The surface this nanobody covers on its target, a PqqD family protein from a Desulfobacterales bacterium, is made of β-strands, neighbouring helices and the loop residues beside them. Hydrophobic side chains lie among charged ones, and a strand offers its backbone for hydrogen bonding.

Target sequence: MTLSDTTKVSVSDHTLTQNVRGETVMLNLDSECYFGLDKVGTRMWTVLCETESIQKAYETLKDRYDVAADVLRSDLVDFVEKMAGHGLLELHDK

Starting nanobody: QVQLVESGGGLVQPGRSLRLSCAASGYIFLFGEMAWYRQAPGKQRELVASIGYFGGADYADSVKGRFTISRDNGKNTVYLQMNSLKPEDTAVYYCNVELLDYWGQGTQVTVSS

Predicted starting complex, target first:
């Protein structure tokens, strides 16, 4: 799927998460594997869950944190693709 | 279940190099942080290096410029390249997933002339 400004995201119903000291531990109930997010990844996850939109998440992160725009967009796209590839996020066209 | 297995330790002369590996199962490093700690006899366990996906690597002052932490997500493995080894680097080295409070069994590094 090609990511666009209309792409919506949602947390998989089969994912459990816990915040630990500003980082995130995740468990995929289907694969029974644990995953970790560092502090930056945790911020991306939190904002993605709040906004349910890649474009809105990008705008929110850019406004809240002093980050280079091209680096932020690249990192966010990579994050969403990898999280979806592991079944932790679901992508929708609207 | 999470398992961490360290390897690559040994007995070496000062000035030589070793490369430690930590292979994980049941935990996927992906975007998480991993760390190497060490404990010399009679001393407290101390952080040596840590690596995150977005946040990069951090090092203890005593090893900066000599040690390099790296990761291979495809092999789900973290490495510690230790160059210019000194006798004070002698310790048991442990890898750690602090988020889950999981530790490996450790690998002994001994630097002696």
């Amino acid at each position: 799927m090609t990511l666009s400004d209309t792409t919506k995201v949602s947390v998989s119903d089969h994912t459990l998460t816990q915040n630990v000291r500003g980082e995130t531990v995740m468990l995929n109930l289907d694969s029974e594997c644990y995953f970790g997010l560092d502090k930056v990844g945790t911020r991306m996850w939190t904002v993605l869950c709040e906004t349910e939109s890649i474009q809105k998440a990008y705008e929110t992160l850019k406004d809240r944190y002093d980050v280079a725009a091209d680096v932020l967009r690249s990192d966010l796209v990579d994050f969403v693709e990898k999280m979806a590839g592991h079944g932790l996020l679901e992508l929708h066209d609207k | 279940q999470v398992q961490l297995v360290e390897s690559g330790g040994g007995l070496v002369q000062p000035g030589r190099s070793l490369r430690l590996s930590c292979a994980a199962s049941g935990y996927i490093f992906l975007f998480g942080e991993m760390a190497w700690y060490r404990q010399a006899p009679g001393k407290q366990r101390e952080l040596v290096a840590s690596i995150g996906y977005f946040g990069g690597a951090d090092y203890a002052d005593s090893v900066k410029g000599r040690f390099t932490i790296s990761r291979d997500n495809g092999k789900n493995t973290v490495y510690l390249q230790m160059n210019s080894l000194k006798p004070e680097d002698t310790a048991v080295y442990y890898c750690n997933v602090e988020l889950l409070d999981y530790w490996g069994q450790g690998t002994q590094v001994t630097v002696s002339s």

Numbering runs sequentially along each chain and follows no antibody scheme. At the start, the binder's CDR1 loop follows the target's Y34 to D38, with binder F31 reaching the helical residues F79, K82 and M83. CDR2 gathers around target D38, and CDR3 meets the strand residues V20, E23 and V25. All structures and binding outcomes here are computational estimates, and none has been measured. Each step makes edits to the binder and is compared with the reference, the best design so far.

Step 1. What happens with E33R in CDR1 and L99F in CDR3?

Result: Predicted affinity decreases sharply, and the starting design remains the reference. Binder E33 sits near the like charge of target E23, while binder L99 rests against target V20, E23 and V25. The variant cannot be placed reliably, so its contacts are unknown. Arginine should suit an acidic neighbour, whereas a rigid phenyl ring may fit poorly in leucine's place, but this pair cannot separate the effects.

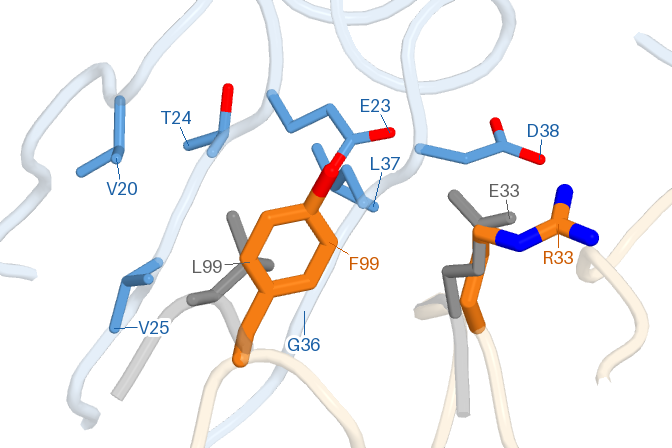
L99F and E33R near target V20, E23 and V25, with old side chains gray, new ones orange and target residues blue. Throughout, dashed lines are the polar contacts of just the one model drawn; the text goes by what most predictions agree on, which may be fewer bonds.

Step 2. How does the binder respond to F29N in CDR1 with A57T in CDR2?

Result: Predicted affinity decreases, and both edits are dropped. Binder F29 only grazes target G36, and binder A57 has no consistent partner. No dependable model of the new complex emerges, and such slight original contacts do not explain the loss.

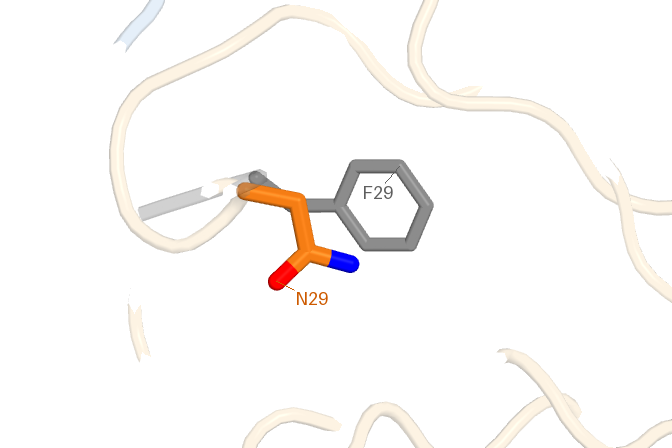
F29N, with no target residue near enough to be drawn.

Step 3. What about Y27L in CDR1 together with Y53R in CDR2?

Result: There is a large decrease in predicted affinity, so the reference stands. Binder Y27 lies across target Y34, F35 and G36, while binder Y53 hydrogen-bonds to target D78 and, through its backbone, to D38. The variant's position is uncertain. Leucine lacks tyrosine's flat face and arginine changes both shape and charge, so either could be responsible.

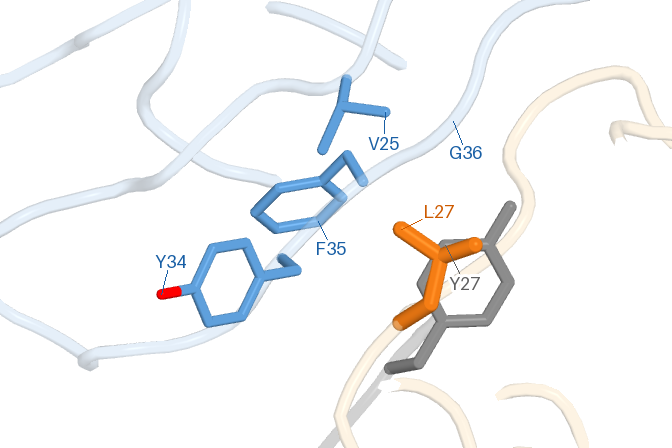
Y27L beside target V25, Y34, F35 and G36.

Step 4. Suppose the edits are F29M in CDR1 and G52S in CDR2?

Result: Predicted affinity decreases, and neither is kept. Binder F29 and G52 merely brush target G36 and D38, respectively, and the variant has no trustworthy placement. Both replacements of F29 have now appeared in weaker predictions. Its ring might support the loop's shape, although each came with another edit.

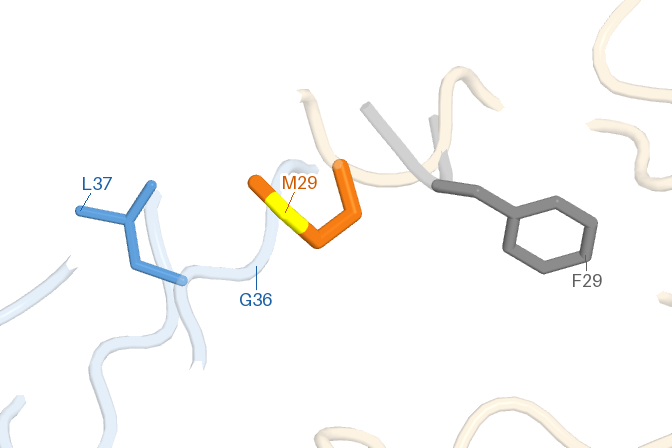
F29M near target G36 and L37.

Step 5. What follows from F54Y in CDR2 and L99I in CDR3?

Result: Predicted affinity increases, and this design becomes the reference. Binder Y54 keeps phenylalanine's place among target D38, V40, G41, M44, D75 and F79, along with the backbone hydrogen bond to D38. Its hydroxyl may suit the acidic rim of this hydrophobic patch, though no new hydrogen bond appears. Binder I99 retains target V20, E23 and V25 and adds T24. Both edits preserve the side chain's character, and either may supply the gain.

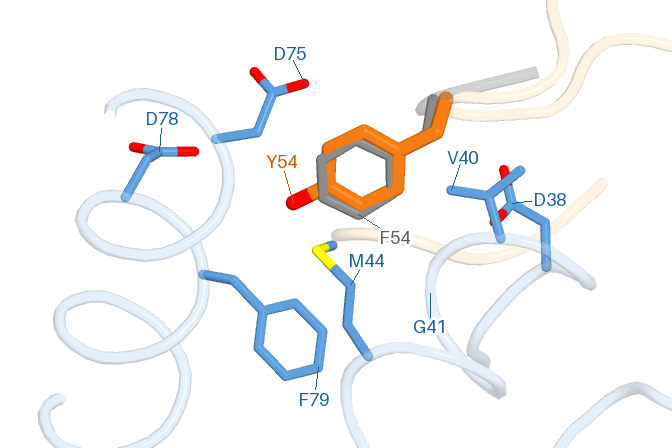
F54Y among target D38, V40, G41, M44, D75 and F79.

Step 6. What if E33R in CDR1 is paired with E98L in CDR3?

Result: An increase in predicted affinity carries both edits forward. Binder R33 lies against target E23 and forms a salt bridge, replacing repulsion with attraction. Binder E98, initially salt-bridged to target R21, hardly reaches it in the reference, and L98 has no regular contact. The charge reversal is the likelier explanation, though it is not isolated. It also turns suspicion in step 1 toward L99F.

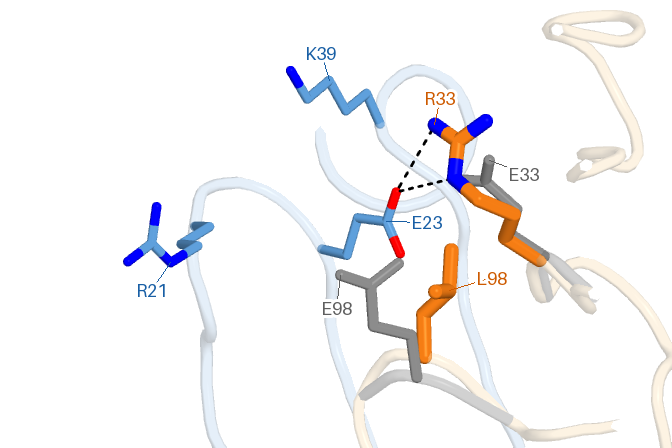
E33R and E98L near target R21, E23 and K39.

Step 7. How do Y27N and F31L, both in CDR1, fare?

Result: Predicted affinity decreases steeply, leaving the reference as it is. Binder Y27 covers the target strand around Y34. Binder F31 nestles against target L37, F79, K82 and M83 while its backbone bonds to G36 and D38. With no reliable arrangement for the variant, we can only infer that the smaller side chains fail to replace the surface these rings cover.

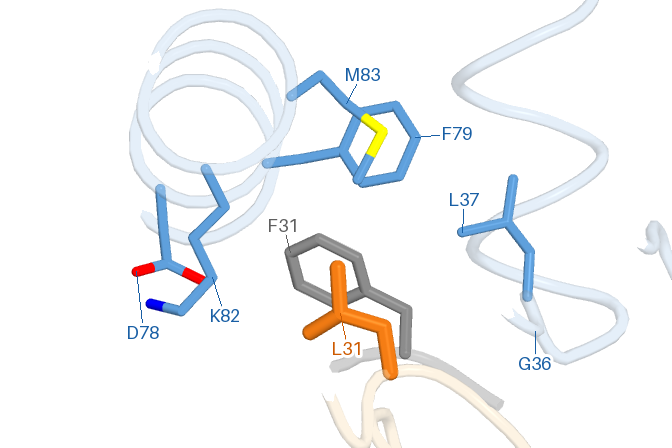
F31L among target L37, F79, K82 and M83.

Step 8. What do G32F in CDR1 and I99R in CDR3 do?

Result: The pair brings a large decrease in predicted affinity and is discarded. Binder G32 makes a backbone hydrogen bond with target G36, and binder I99 contacts target V20 and V25. The new binding geometry is unresolved. A ring at 32 could crowd the closely paired backbones, and arginine would put a charge against the valines.

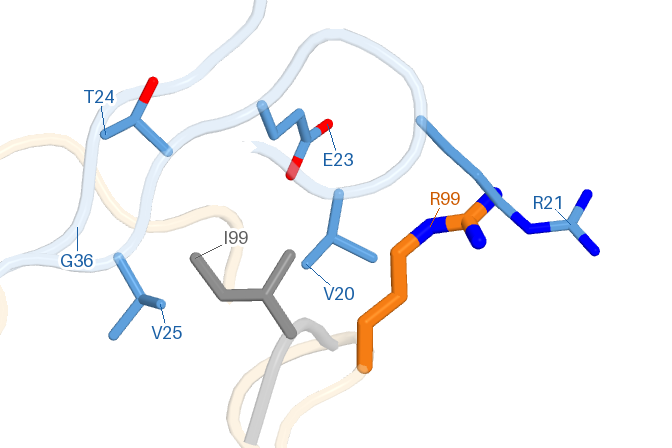
I99R near target V20, E23 and V25, with the variant laid onto the earlier design's pose.

Step 9. What comes of Y53S and Y54I, side by side in CDR2?

Result: Predicted affinity decreases, so both tyrosines stay. Binder S53 keeps the backbone bond to target D38 and adds a side-chain bond to it, and binder R33 also reaches D38. But binder I54 has no steady contact, giving up the tyrosine's hold on target D38, V40, G41, M44 and D75. Binder L30 also loses target F35, and binder F31 its bond to target G36. The new polar contact apparently cannot repay these losses.

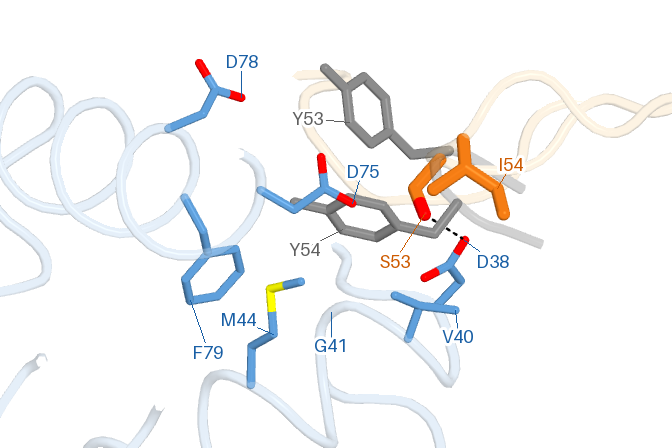
Y54I and Y53S near target D38, V40, G41, M44 and D78.

Step 10. What is the effect of M34I alone, in CDR1?

Result: Predicted affinity increases, giving a new reference. Neither methionine nor isoleucine at binder position 34 consistently meets the target. Binder Y27 stops resting against target G36, though in this reference it hydrogen-bonds to that residue's backbone. The gain belongs to M34I, but direct contacts do not explain it. A β-branched side chain may help set the loop from within the nanobody.

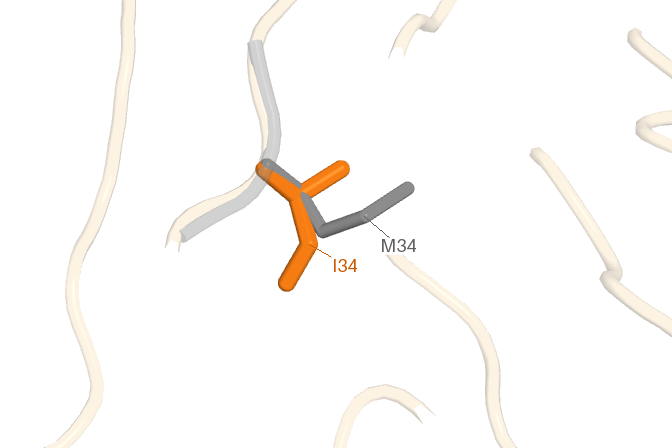
M34I, with no target residue within drawing range.

Step 11. And G32V in CDR1 with Y53K in CDR2?

Result: Predicted affinity decreases greatly, and the reference is unchanged. Binder G32 and Y53 use their backbones to bond to target G36 and D38, respectively, while the variant cannot be positioned with confidence. As with phenylalanine in step 8, a side chain at 32 may obstruct the strand pairing, but lysine could share the blame.

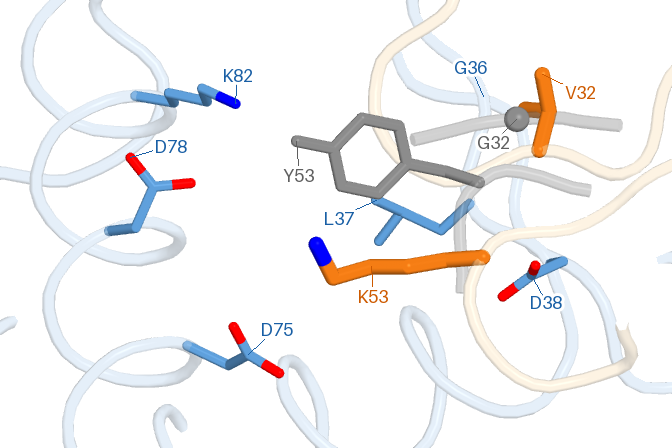
G32V and Y53K near target G36, L37, D38 and D78.

Step 12. What does G55S in CDR2 do by itself?

Result: Predicted affinity is essentially unchanged, and glycine stays. The backbone hydrogen bond from binder G55 to target D38 gives way to a glancing contact, and binder L30 loses target H86. These interactions seem dispensable here, and serine offers no evident benefit.

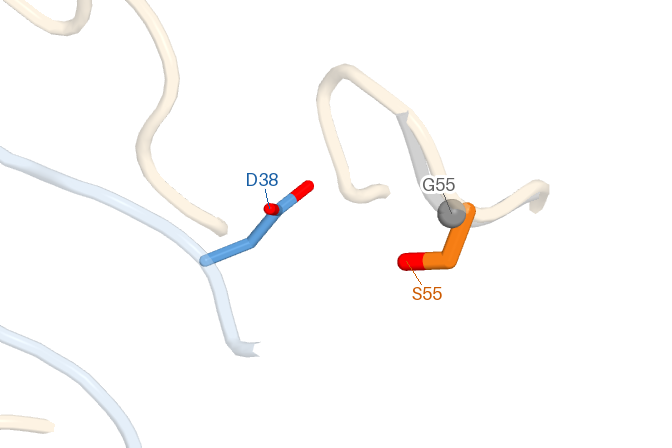
G55S beside target D38.

Step 13. Where do F31N in CDR1 and I99S in CDR3 lead?

Result: A large decrease in predicted affinity rules the pair out. Binder N31 keeps the backbone bonds to target G36 and D38 and the contact with L37. It hydrogen-bonds to target K82, but loses the ring's packing against F79, K82 and M83. Binder S99 retains target V20 and V25 but not T24. Binder L30 shifts from target H86 to K82 and M83, and binder Y53 gains a bond to K82. Small polar residues seem poor substitutes for hydrophobic bulk, despite the added hydrogen bonds.

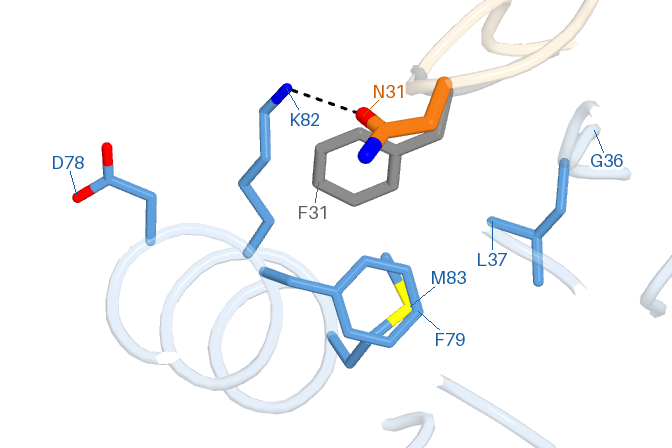
F31N among target L37, F79, K82 and M83.

Step 14. What about Y27F in CDR1 alongside Y53K in CDR2?

Result: Predicted affinity decreases sharply, and neither edit is adopted. Binder F27 lies across target Y34, F35 and G36, but lacks tyrosine's hydrogen bond to the G36 backbone. Binder K53 keeps the backbone bond to target D38 without forming a salt bridge. Binder L30 trades target F35 and H86 for K82, F31 loses its bond to target G36, and I99 gains target E23. CDR1 seems less well seated, through either edit or both.

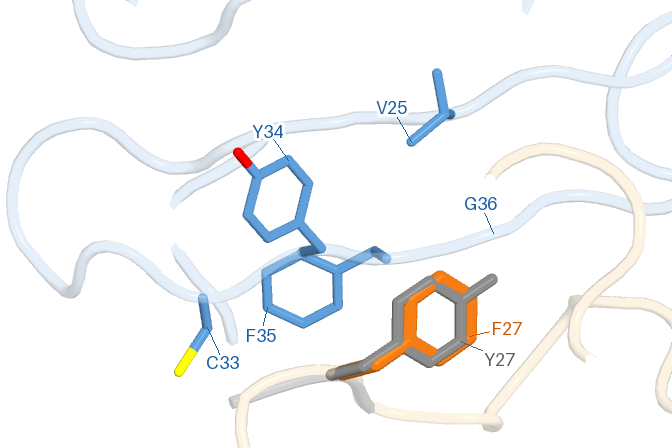
Y27F beside target Y34, F35 and G36.

Step 15. How do G52S and Y53W work together in CDR2?

Result: The decrease in predicted affinity is large, and the reference holds. Binder S52, like glycine, only skims target D38. Binder W53 keeps its backbone bond to D38 and reaches target G41, M44 and F79, territory already used by binder Y54, which loses its packing against D38. Binder L30 exchanges target F35 for K82, and F31 loses its bond to target G36, though Y27 and I99 pick up target G36 and E23. Tryptophan may crowd its neighbours, but G52S also features in the loss at step 4.

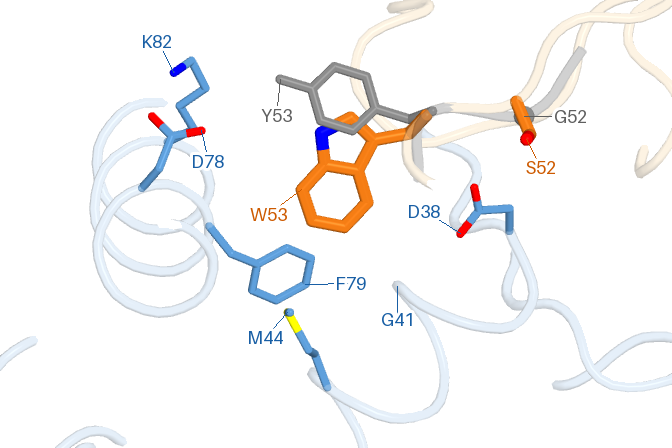
Y53W and G52S near target D38, G41, M44 and F79.

Step 16. What changes with I28V in CDR1?

Result: Predicted affinity holds about level, so isoleucine remains. Binder V28 preserves the backbone bond to target Y34 and the contact with F35, but no longer reaches C33 or H86. Binder L30 loses H86 too. As in step 12, contact with that histidine appears to matter little.

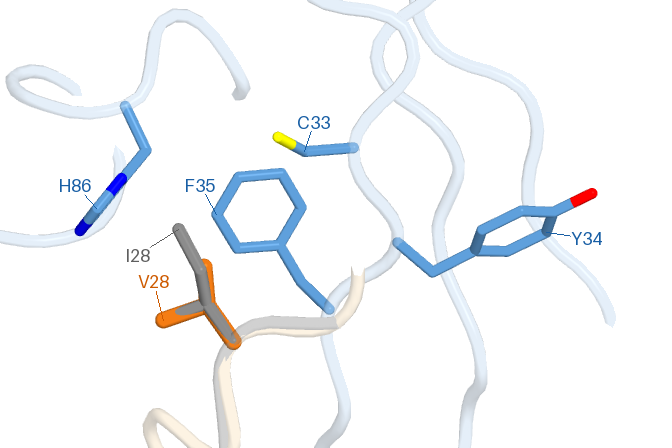
I28V near target C33, Y34, F35 and H86.

The best design overall is the reference from step 10, carrying E33R, M34I, F54Y, E98L and L99I. Its predicted affinity shows a large increase over the start, and the modelled interface is moderately confident.

Final nanobody: QVQLVESGGGLVQPGRSLRLSCAASGYIFLFGRIAWYRQAPGKQRELVASIGYYGGADYADSVKGRFTISRDNGKNTVYLQMNSLKPEDTAVYYCNVLILDYWGQGTQVTVSS

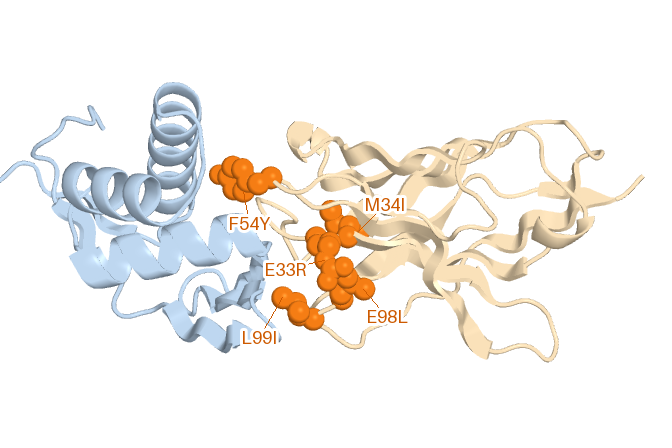
The final complex, with the target pale blue, the binder pale orange and side chains that differ from the start as orange spheres.

What does this target want from a binder? The predictions favor a CDR1 whose backbone pairs with target Y34, G36 and D38, with tyrosine at binder position 27, isoleucine or valine at 28 and glycine at 32. They favor aromatic rings against the helices: binder F31 by target F79 and M83, and Y54 by target V40, M44 and F79. Binder Y53 is best left bonding to target D38 through its backbone. Target E23 appears to suit a positive partner at binder 33, and target V20 and V25 a branched aliphatic one at 99, while isoleucine at binder 34 seems to help indirectly.

The predictions discourage shrinking those rings, adding a side chain at 32, replacing Y53, or putting aromatic, charged or small polar residues at 99, although these warnings all rest on paired edits. In these models, extra hydrogen bonds do not make up for lost hydrophobic packing and disturbed strand pairing.